User: How does a binder grip a site where hydrophobic side chains on strands and loops lie among charged ones? My target is ribosome maturation factor RimM from Armatimonadota, and my binder is a 93-residue minibinder.

Target: MSLEEWTLVIGEIVAPFGIRGEVKVRLETDFPDRFYSLKQVCVRLPSGAMRLMEIESVRLHGLHKGQILLRFRNVGTVEMAETLRGGVLRIRPEEAVPLPPNEFYIHELIGFDVVTHEGTFIGRLKEVLRYPAHDIYVVSRVGKNEVLLPAVHEIVRAIDPQAKRIEVQLLPGLLSPDESEV

Starting binder: KARLIRMLRFRVAILYEHARANGLENMSEEGRRLFRFAMSIIEDAIRGVPDAELQRYFDALNRRNMRFFREELGEGGAEAVRRRYEAHDAASD

Predicted complex (target, then binder):
């Protein structure tokens, strides 16, 4: 399949916007400015069909809600934009924006081992929840409650991408009930 | 169930935000209890506890959560927190 290398999700089309073919996109990336540098994306529709679509314009409208507006080439009406609802936008991994040192794309952290400073394995990063004040790491554990950790320097002490490990400092009484309360 | 978990996770996030103002290690005992209560409801939801029971737990959590913030922040501060919850909860997935 010619589109198999288009694996990195960056957003989802949630609705048409306006009458000239723009679509509202919920972001799945921390770097919305990357859309200005993209010429095309793969759109995987709810049907499973995948289309390579050229980006004609980008507006950072609604960024405070995690949203932007896109218009694709040859999508000039609300009827055409409606056909794209639910489409998931993907790029090739080599199109990812380079990060400053010690910054990471959230998608690259999913699945990392989460360990304490002492080396005790807690679980694996399942999800990162984006909030205005700080992110929350959702850490899954086999047969146990998930652990929610604030992604702040007091808690997240180191990230080792080569070892795929996140080192954290736990606080007493903030782990799952089965570990912290007797 | 997914919606309830999303709402509970946000309550945890707001508890962490509040605690950071005084140092996370200084979180009050009631703050810690609210955190554990929210986490227990999330676990019950994952394990398939009936929705009516989960709703009662969530309502109890919200009453205690709002009482907590009234005591910590006064009526105005608690109202601001309530509005943040309502805005987050109304957002669609």
């Amino acid at each position: 399949m010619s589109l198999e290398e288009w694996t990195l999700v960056i957003g989802e089309i949630v609705a048409p916007f306006g009458i000239r073919g723009e679509v509202k996109v919920r972001l799945e990336t921390d770097f919305p400015d990357r859309f200005y540098s993209l010429k095309q994306v793969c759109v995987r529709l709810p049907s499973g069909a995948m289309r390579l679509m050229e980006i004609e314009s980008v507006r950072l409208h609604g960024l405070h809600k995690g949203q932007i507006l896109l218009r694709f080439r040859n999508v000039g009406t609300v009827e055409m934009a409606e056909t794209l609802r639910g489409g998931v936008l993907r790029i090739r991994p080599e199109e990812a924006v380079p990060l400053p040192p010690n910054e990471f794309y959230i998608h690259e952290l999913i699945g990392f081992d989460v360990v304490t400073h002492e080396g005790t394995f807690i679980g694996r990063l399942k999800e990162v929840l984006r909030y205005p004040a700080h992110d929350i790491y959702v850490v899954s554990r086999v047969g146990k409650n998930e652990v929610l950790l604030p992604a702040v320097h007091e808690i997240v002490r180191a990230i080792d991408p080569q070892a795929k490990r996140i080192e954290v400092q736990l606080l007493p009484g903030l782990l799952s009930p089965d570990e912290s309360e007797v | 169930k997914a919606r309830l978990i999303r709402m509970l996770r946000f309550r945890v996030a707001i508890l962490y935000e509040h605690a950071r103002a005084n140092g996370l290690e200084n979180m009050s005992e009631e703050g810690r209890r609210l955190f554990r209560f929210a986490m227990s409801i999330i676990e019950d939801a994952i394990r398939g506890v009936p929705d009516a029971e989960l709703q009662r737990y969530f309502d109890a959590l919200n009453r205690r959560n709002m009482r907590f913030f009234r005591e910590e922040l006064g009526e105005g501060g608690a109202e601001a927190v309530r509005r943040r919850y309502e805005a987050h909860d109304a957002a669609s997935d």

Model: In general, it has to cover the nonpolar surface while leaving polar groups a partner or access to water. Here, binder helices 1 and 2 face the site. All structures and effects discussed come from computation, not experiment.

User: Binder R36 forms a salt bridge with target E181, while D93 has no steady contact. Does R36→N/D93→E improve recognition?

Model: No, predicted recognition is about the same, so the starting design remains the current lead. N36 only grazes target G173, L174 and E179, and binder E93 stays unengaged. The salt bridge seems dispensable.

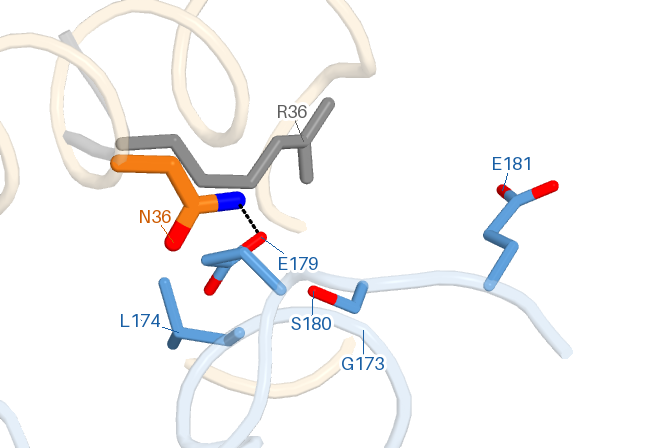
R36→N, with the old side chain gray, the new one orange, and target residues including G173, L174 and E181 blue. In every panel, a dashed line is a polar contact in that particular model; only those that persist from model to model count as bonds in the text.

User: Binder R9 pairs with target E127 and E146 and lies against L129, V138 and L148. Binder Y16 touches target I136 and P150 and hydrogen-bonds to the L148 backbone. Is R9→E/Y16→F worth it?

Model: Probably not; binding is predicted to fall sharply, and no reliable pose emerges. Placing an acid beside acids and removing the tyrosine hydroxyl could both contribute.

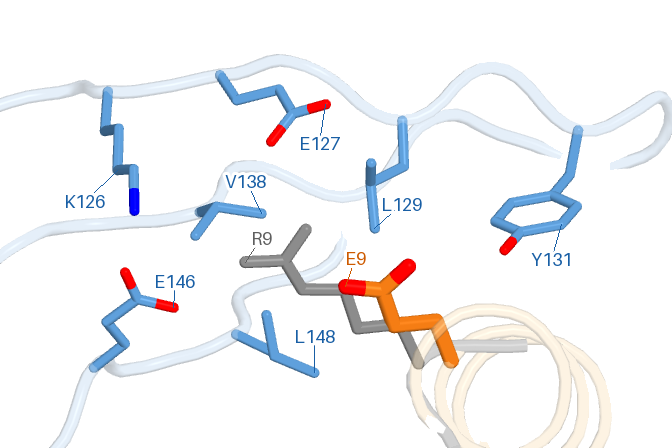
R9→E beside target K126, E127, L129 and E146.

User: Binder F10 rests on target Y131, and binder R47 has no steady partner. Does F10→R/R47→K enhance binding?

Model: No, it greatly reduces predicted binding, and the binder cannot be placed with confidence. Lost aromatic packing is a plausible cause, though neither mutation is tested alone.

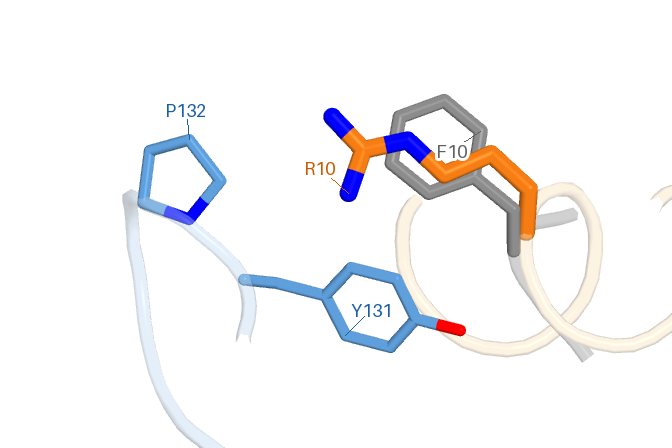
F10→R, overlaid on the earlier pose, near target Y131 and P132.

User: On helix 2, R32 hydrogen-bonds to the backbone of target P172, while I46 makes no lasting contact. Is R32→L/I46→Q a help, a hindrance or neither?

Model: A predicted help, and this design becomes the current lead. L32 brushes target P172, G173 and L174, and Q46 hydrogen-bonds to target E146. The new bond, the leucine beside a largely nonpolar loop, or both may account for it.

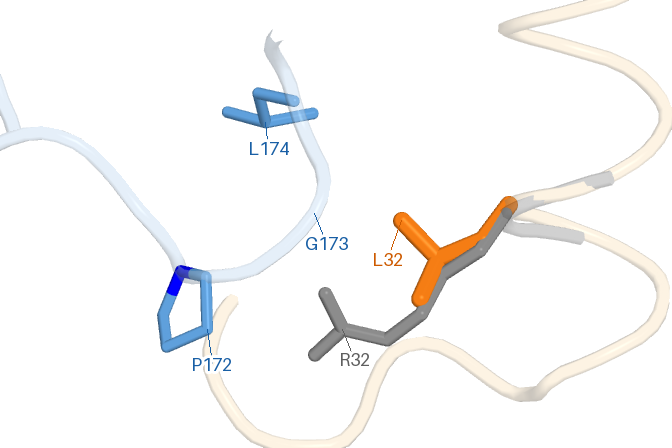
R32→L near target P172, G173 and L174.

User: Binder R20, on helix 1, touches target V152 and pairs with E154. Binder Y57, on helix 3, has no steady contact. Should R20→I/Y57→K keep, gain or lose binding?

Model: It is expected to gain binding, and both mutations join the current lead. I20 nestles against target H134, P150 and V152, suggesting that nonpolar packing suits this spot better than a salt bridge. K57 skims target E181, while binder R36 and F37 pick up target S176 and E181, respectively.

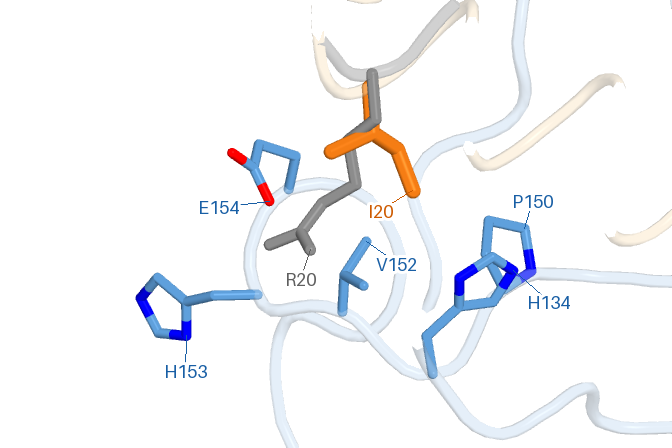
R20→I among target H134, P150, V152 and E154.

User: Binder Y16 now lies against target I136, L148, L149 and P150, keeping its backbone bond. Does Y16→M bind more poorly, as my colleague thinks?

Model: Yes, the prediction agrees. M16 still reaches target I136, L148 and P150, but loses L149 and the hydrogen bond, and the contacts just gained by binder R36 and F37 disappear. A flexible nonpolar chain apparently cannot replace the ring and hydroxyl.

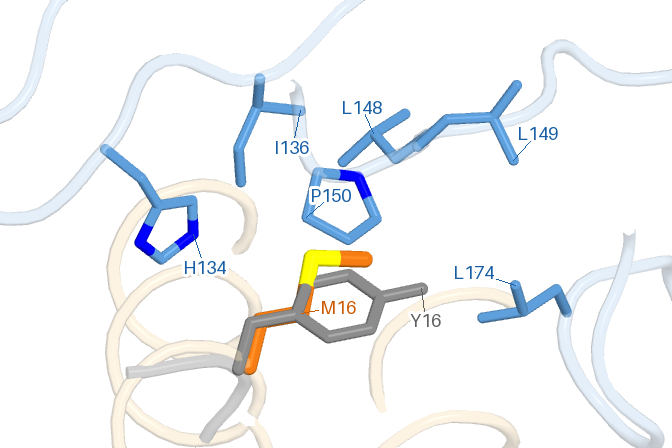
Y16→M near target I136, L148 and P150, with the old binder overlaid on the new pose.

User: Binder S40 grazes target N145 and D178, as K57 does target E181. Does S40→H/K57→Y improve recognition?

Model: No, computed recognition hardly changes, and the current lead stays. H40 brushes target N145, Y57 has no steady contact, and binder F37 leaves target E181. Since restoring Y57 seems harmless, I20 probably drives the earlier gain.

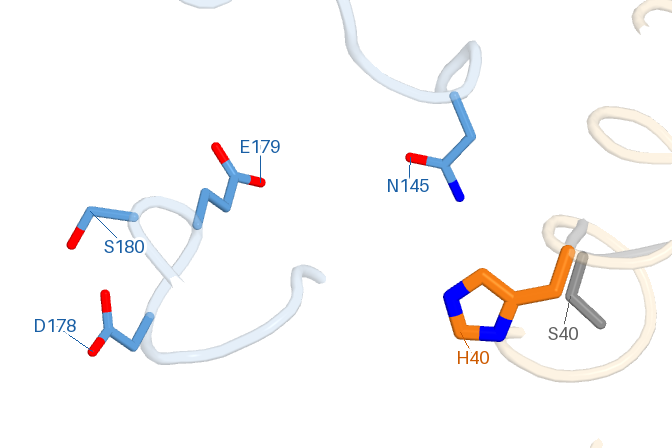
S40→H near target N145 and D178.

User: On helix 2, F35 leans on target L174. Is F35→I worth it?

Model: Probably, yes. A large gain in binding is predicted, making this the current lead. I35 scarcely reaches target L174, while binder L32 settles against target G173. The smaller side chain may let the helix sit better, but the contacts do not explain so large an effect.

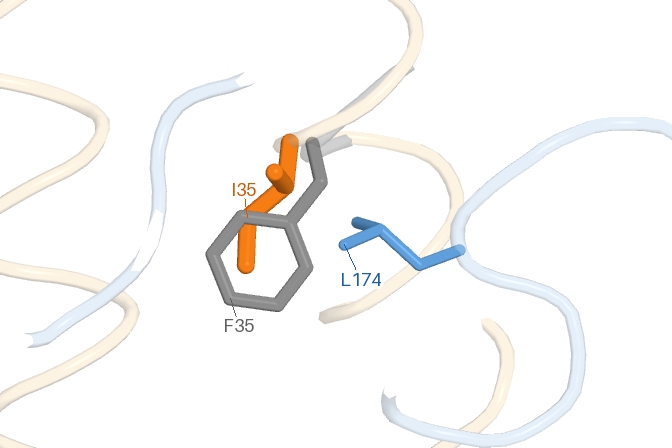
F35→I beside target L174.

User: Binder M39, on helix 2, covers target V147 and L148, and Y16 still bonds to the latter's backbone. Does Y16→Q/M39→I enhance binding?

Model: No, modelled binding drops steeply. Q16 keeps that bond and adds one to target H134, but packs only against P150. I39 trades target V147 for N145, and binder I42 and Q46 lose target E146. Hydrogen bonds seemingly cannot offset the lost packing.

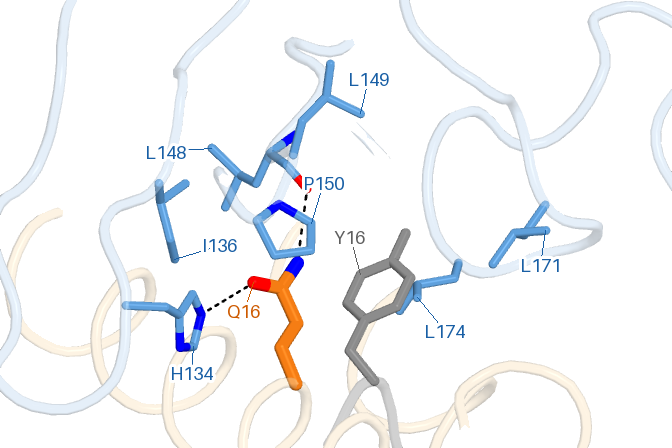
Y16→Q among target H134, I136, L148 and P150.

User: With binder R9 bridging target E127 and E146, and M39 on target V147 and L148, what is your verdict on R9→E/M39→I?

Model: A predicted hindrance. E9 retains target L129 but sits near E127, which likely repels it. I39 holds only target L148, and binder I42 and Q46 again lose target E146, so either mutation may contribute.

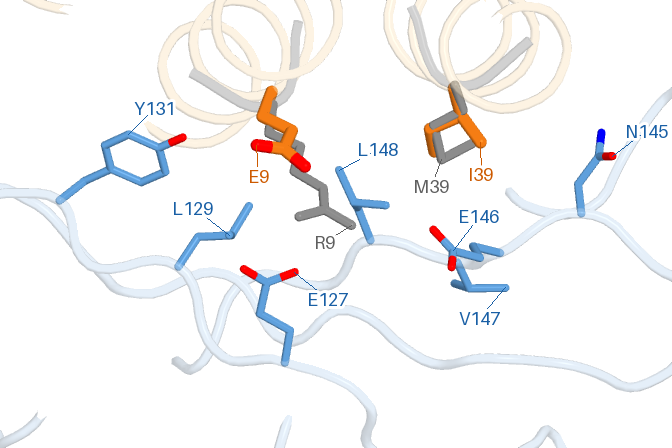
R9→E/M39→I near target E127, L129, E146 and L148.

User: Binder E17 touches target A133 and makes a backbone hydrogen bond with H134. Binder R36 now bonds to the backbone of target G173 and touches L174. Should E17→L/R36→N keep, gain or lose binding?

Model: It is expected to lose binding. L17 meets target A133 and H134 without the hydrogen bond, while N36 keeps the arginine's contacts and also bonds to the backbone of target L175. R36→N is tolerated in an earlier design, so E17→L is the likelier cause, though the backgrounds differ.

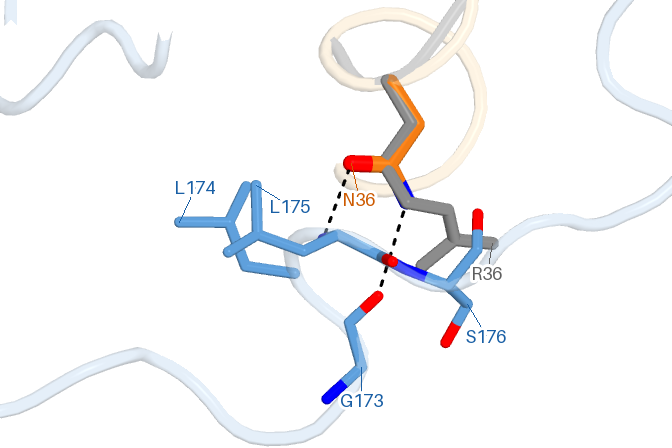
R36→N near target G173, L174 and L175, with the old binder superposed on the new pose.

User: Binder L32 rests on target G173 and L174, and M39 on target V147 and L148. My colleague expects L32→T/M39→N to bind more poorly. Is that so?

Model: Yes, far more poorly in the prediction. T32 keeps both contacts, but N39 only skims target N145, E146 and L148, and binder I42 and Q46 let go of target E146. A short polar side chain probably covers this nonpolar patch badly.

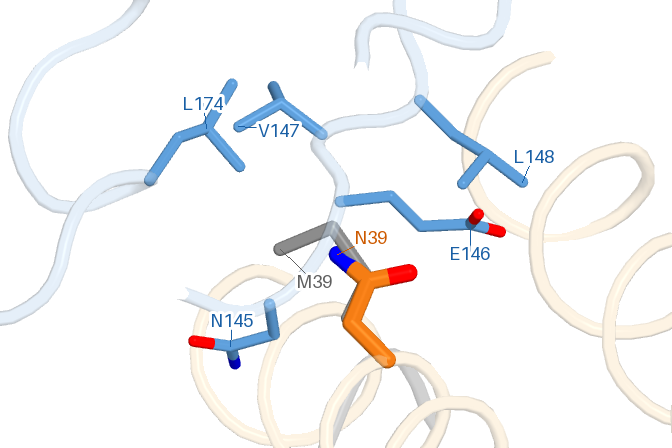
M39→N beside target N145, E146, V147 and L148.

User: Does R9→N/L32→Q improve recognition, given R9's salt bridges and L32's place on target G173 and L174?

Model: No, predicted recognition worsens. N9 keeps only target L129, and Q32 merely brushes the target loop. Lost charge pairing and looser packing may both matter.

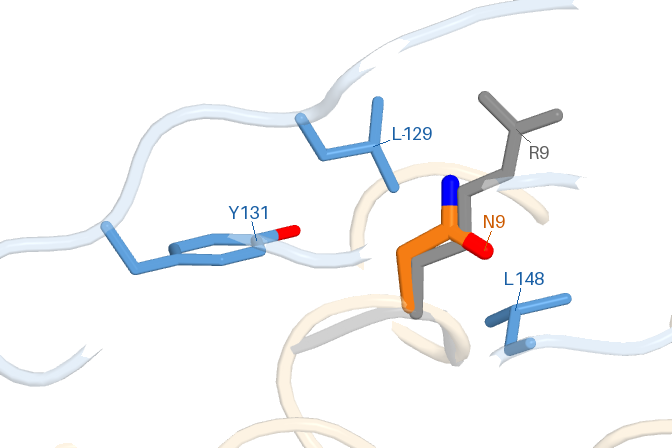
R9→N near target L129, Y131 and L148, with the old binder placed on the new pose.

User: What about R9→K, where the arginine pairs with target E127 and E146? Worth it?

Model: Not for binding; little change is expected, and the current lead keeps R9. K9 pairs with target E127 and lies against L129 and L148, which suggests that a long, positive side chain suffices even without the second salt bridge.

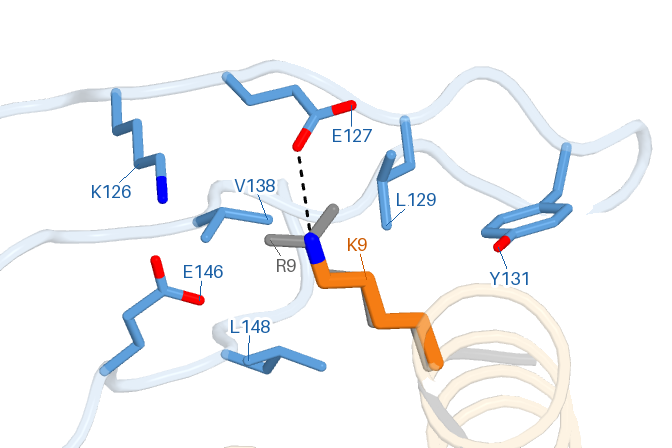
R9→K among target E127, L129, E146 and L148.

User: Binder Y16 spans target I136 and L148 through P150, and binder E43 touches target N145. Does Y16→N/E43→Q enhance binding?

Model: No, it sharply reduces computed binding. Q43 keeps its contact, but N16 reaches only target P150, and binder A13 loses target I136. Asparagine is probably too short to fill the tyrosine's place.

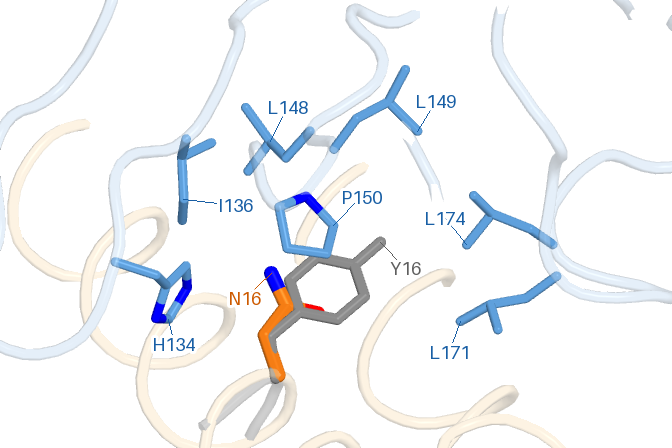
Y16→N near target I136, L148 and P150.

User: Binder S40 grazes target N145, and E43 rests against it. Is S40→T/E43→H a help, a hindrance or neither?

Model: Neither, really, by prediction, so the current lead stands. T40 still grazes target N145, while H43 touches both it and target K144. This polar loop seems undemanding.

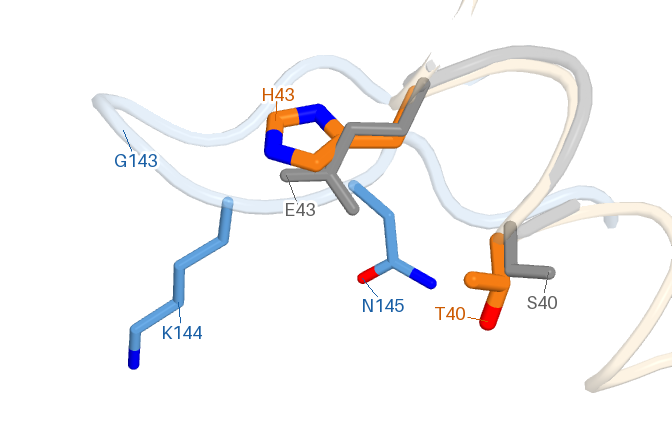
S40→T/E43→H beside target G143, K144 and N145.

User: Which design ranks best overall?

Model: The one carrying R20→I/R32→L/F35→I/I46→Q/Y57→K. It is predicted to bind far better than the start, with a confidently modelled interface.

Final binder: KARLIRMLRFRVAILYEHAIANGLENMSEEGLRLIRFAMSIIEDAQRGVPDAELQRKFDALNRRNMRFFREELGEGGAEAVRRRYEAHDAASD

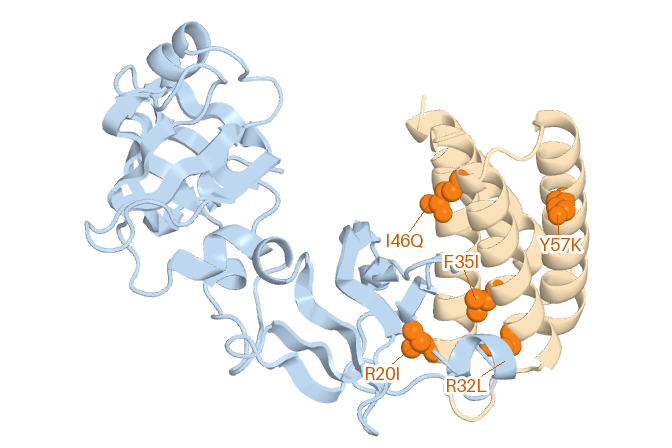
The final complex, with the target pale blue, the binder pale orange and side chains that differ from the start as orange spheres.

User: What does this target want from a binder?

Model: On binder helix 1, the predictions favor arginine or lysine at 9 beside target E127, and tyrosine at 16, which packs between target I136 and P150 while bonding to the L148 backbone. They also favor isoleucine at 20 against target P150 and V152 and, less certainly, keeping binder F10 and E17.

On helix 2, they favor isoleucine over phenylalanine at 35. Paired mutations point to methionine at 39 over target V147 and L148, leucine at 32 by target G173 and L174, and glutamine at 46 bonding to target E146. Binder positions 40, 43, 57 and 93 appear tolerant.

The predictions argue against removing or reversing the positive charge at 9, replacing Y16, or shortening M39.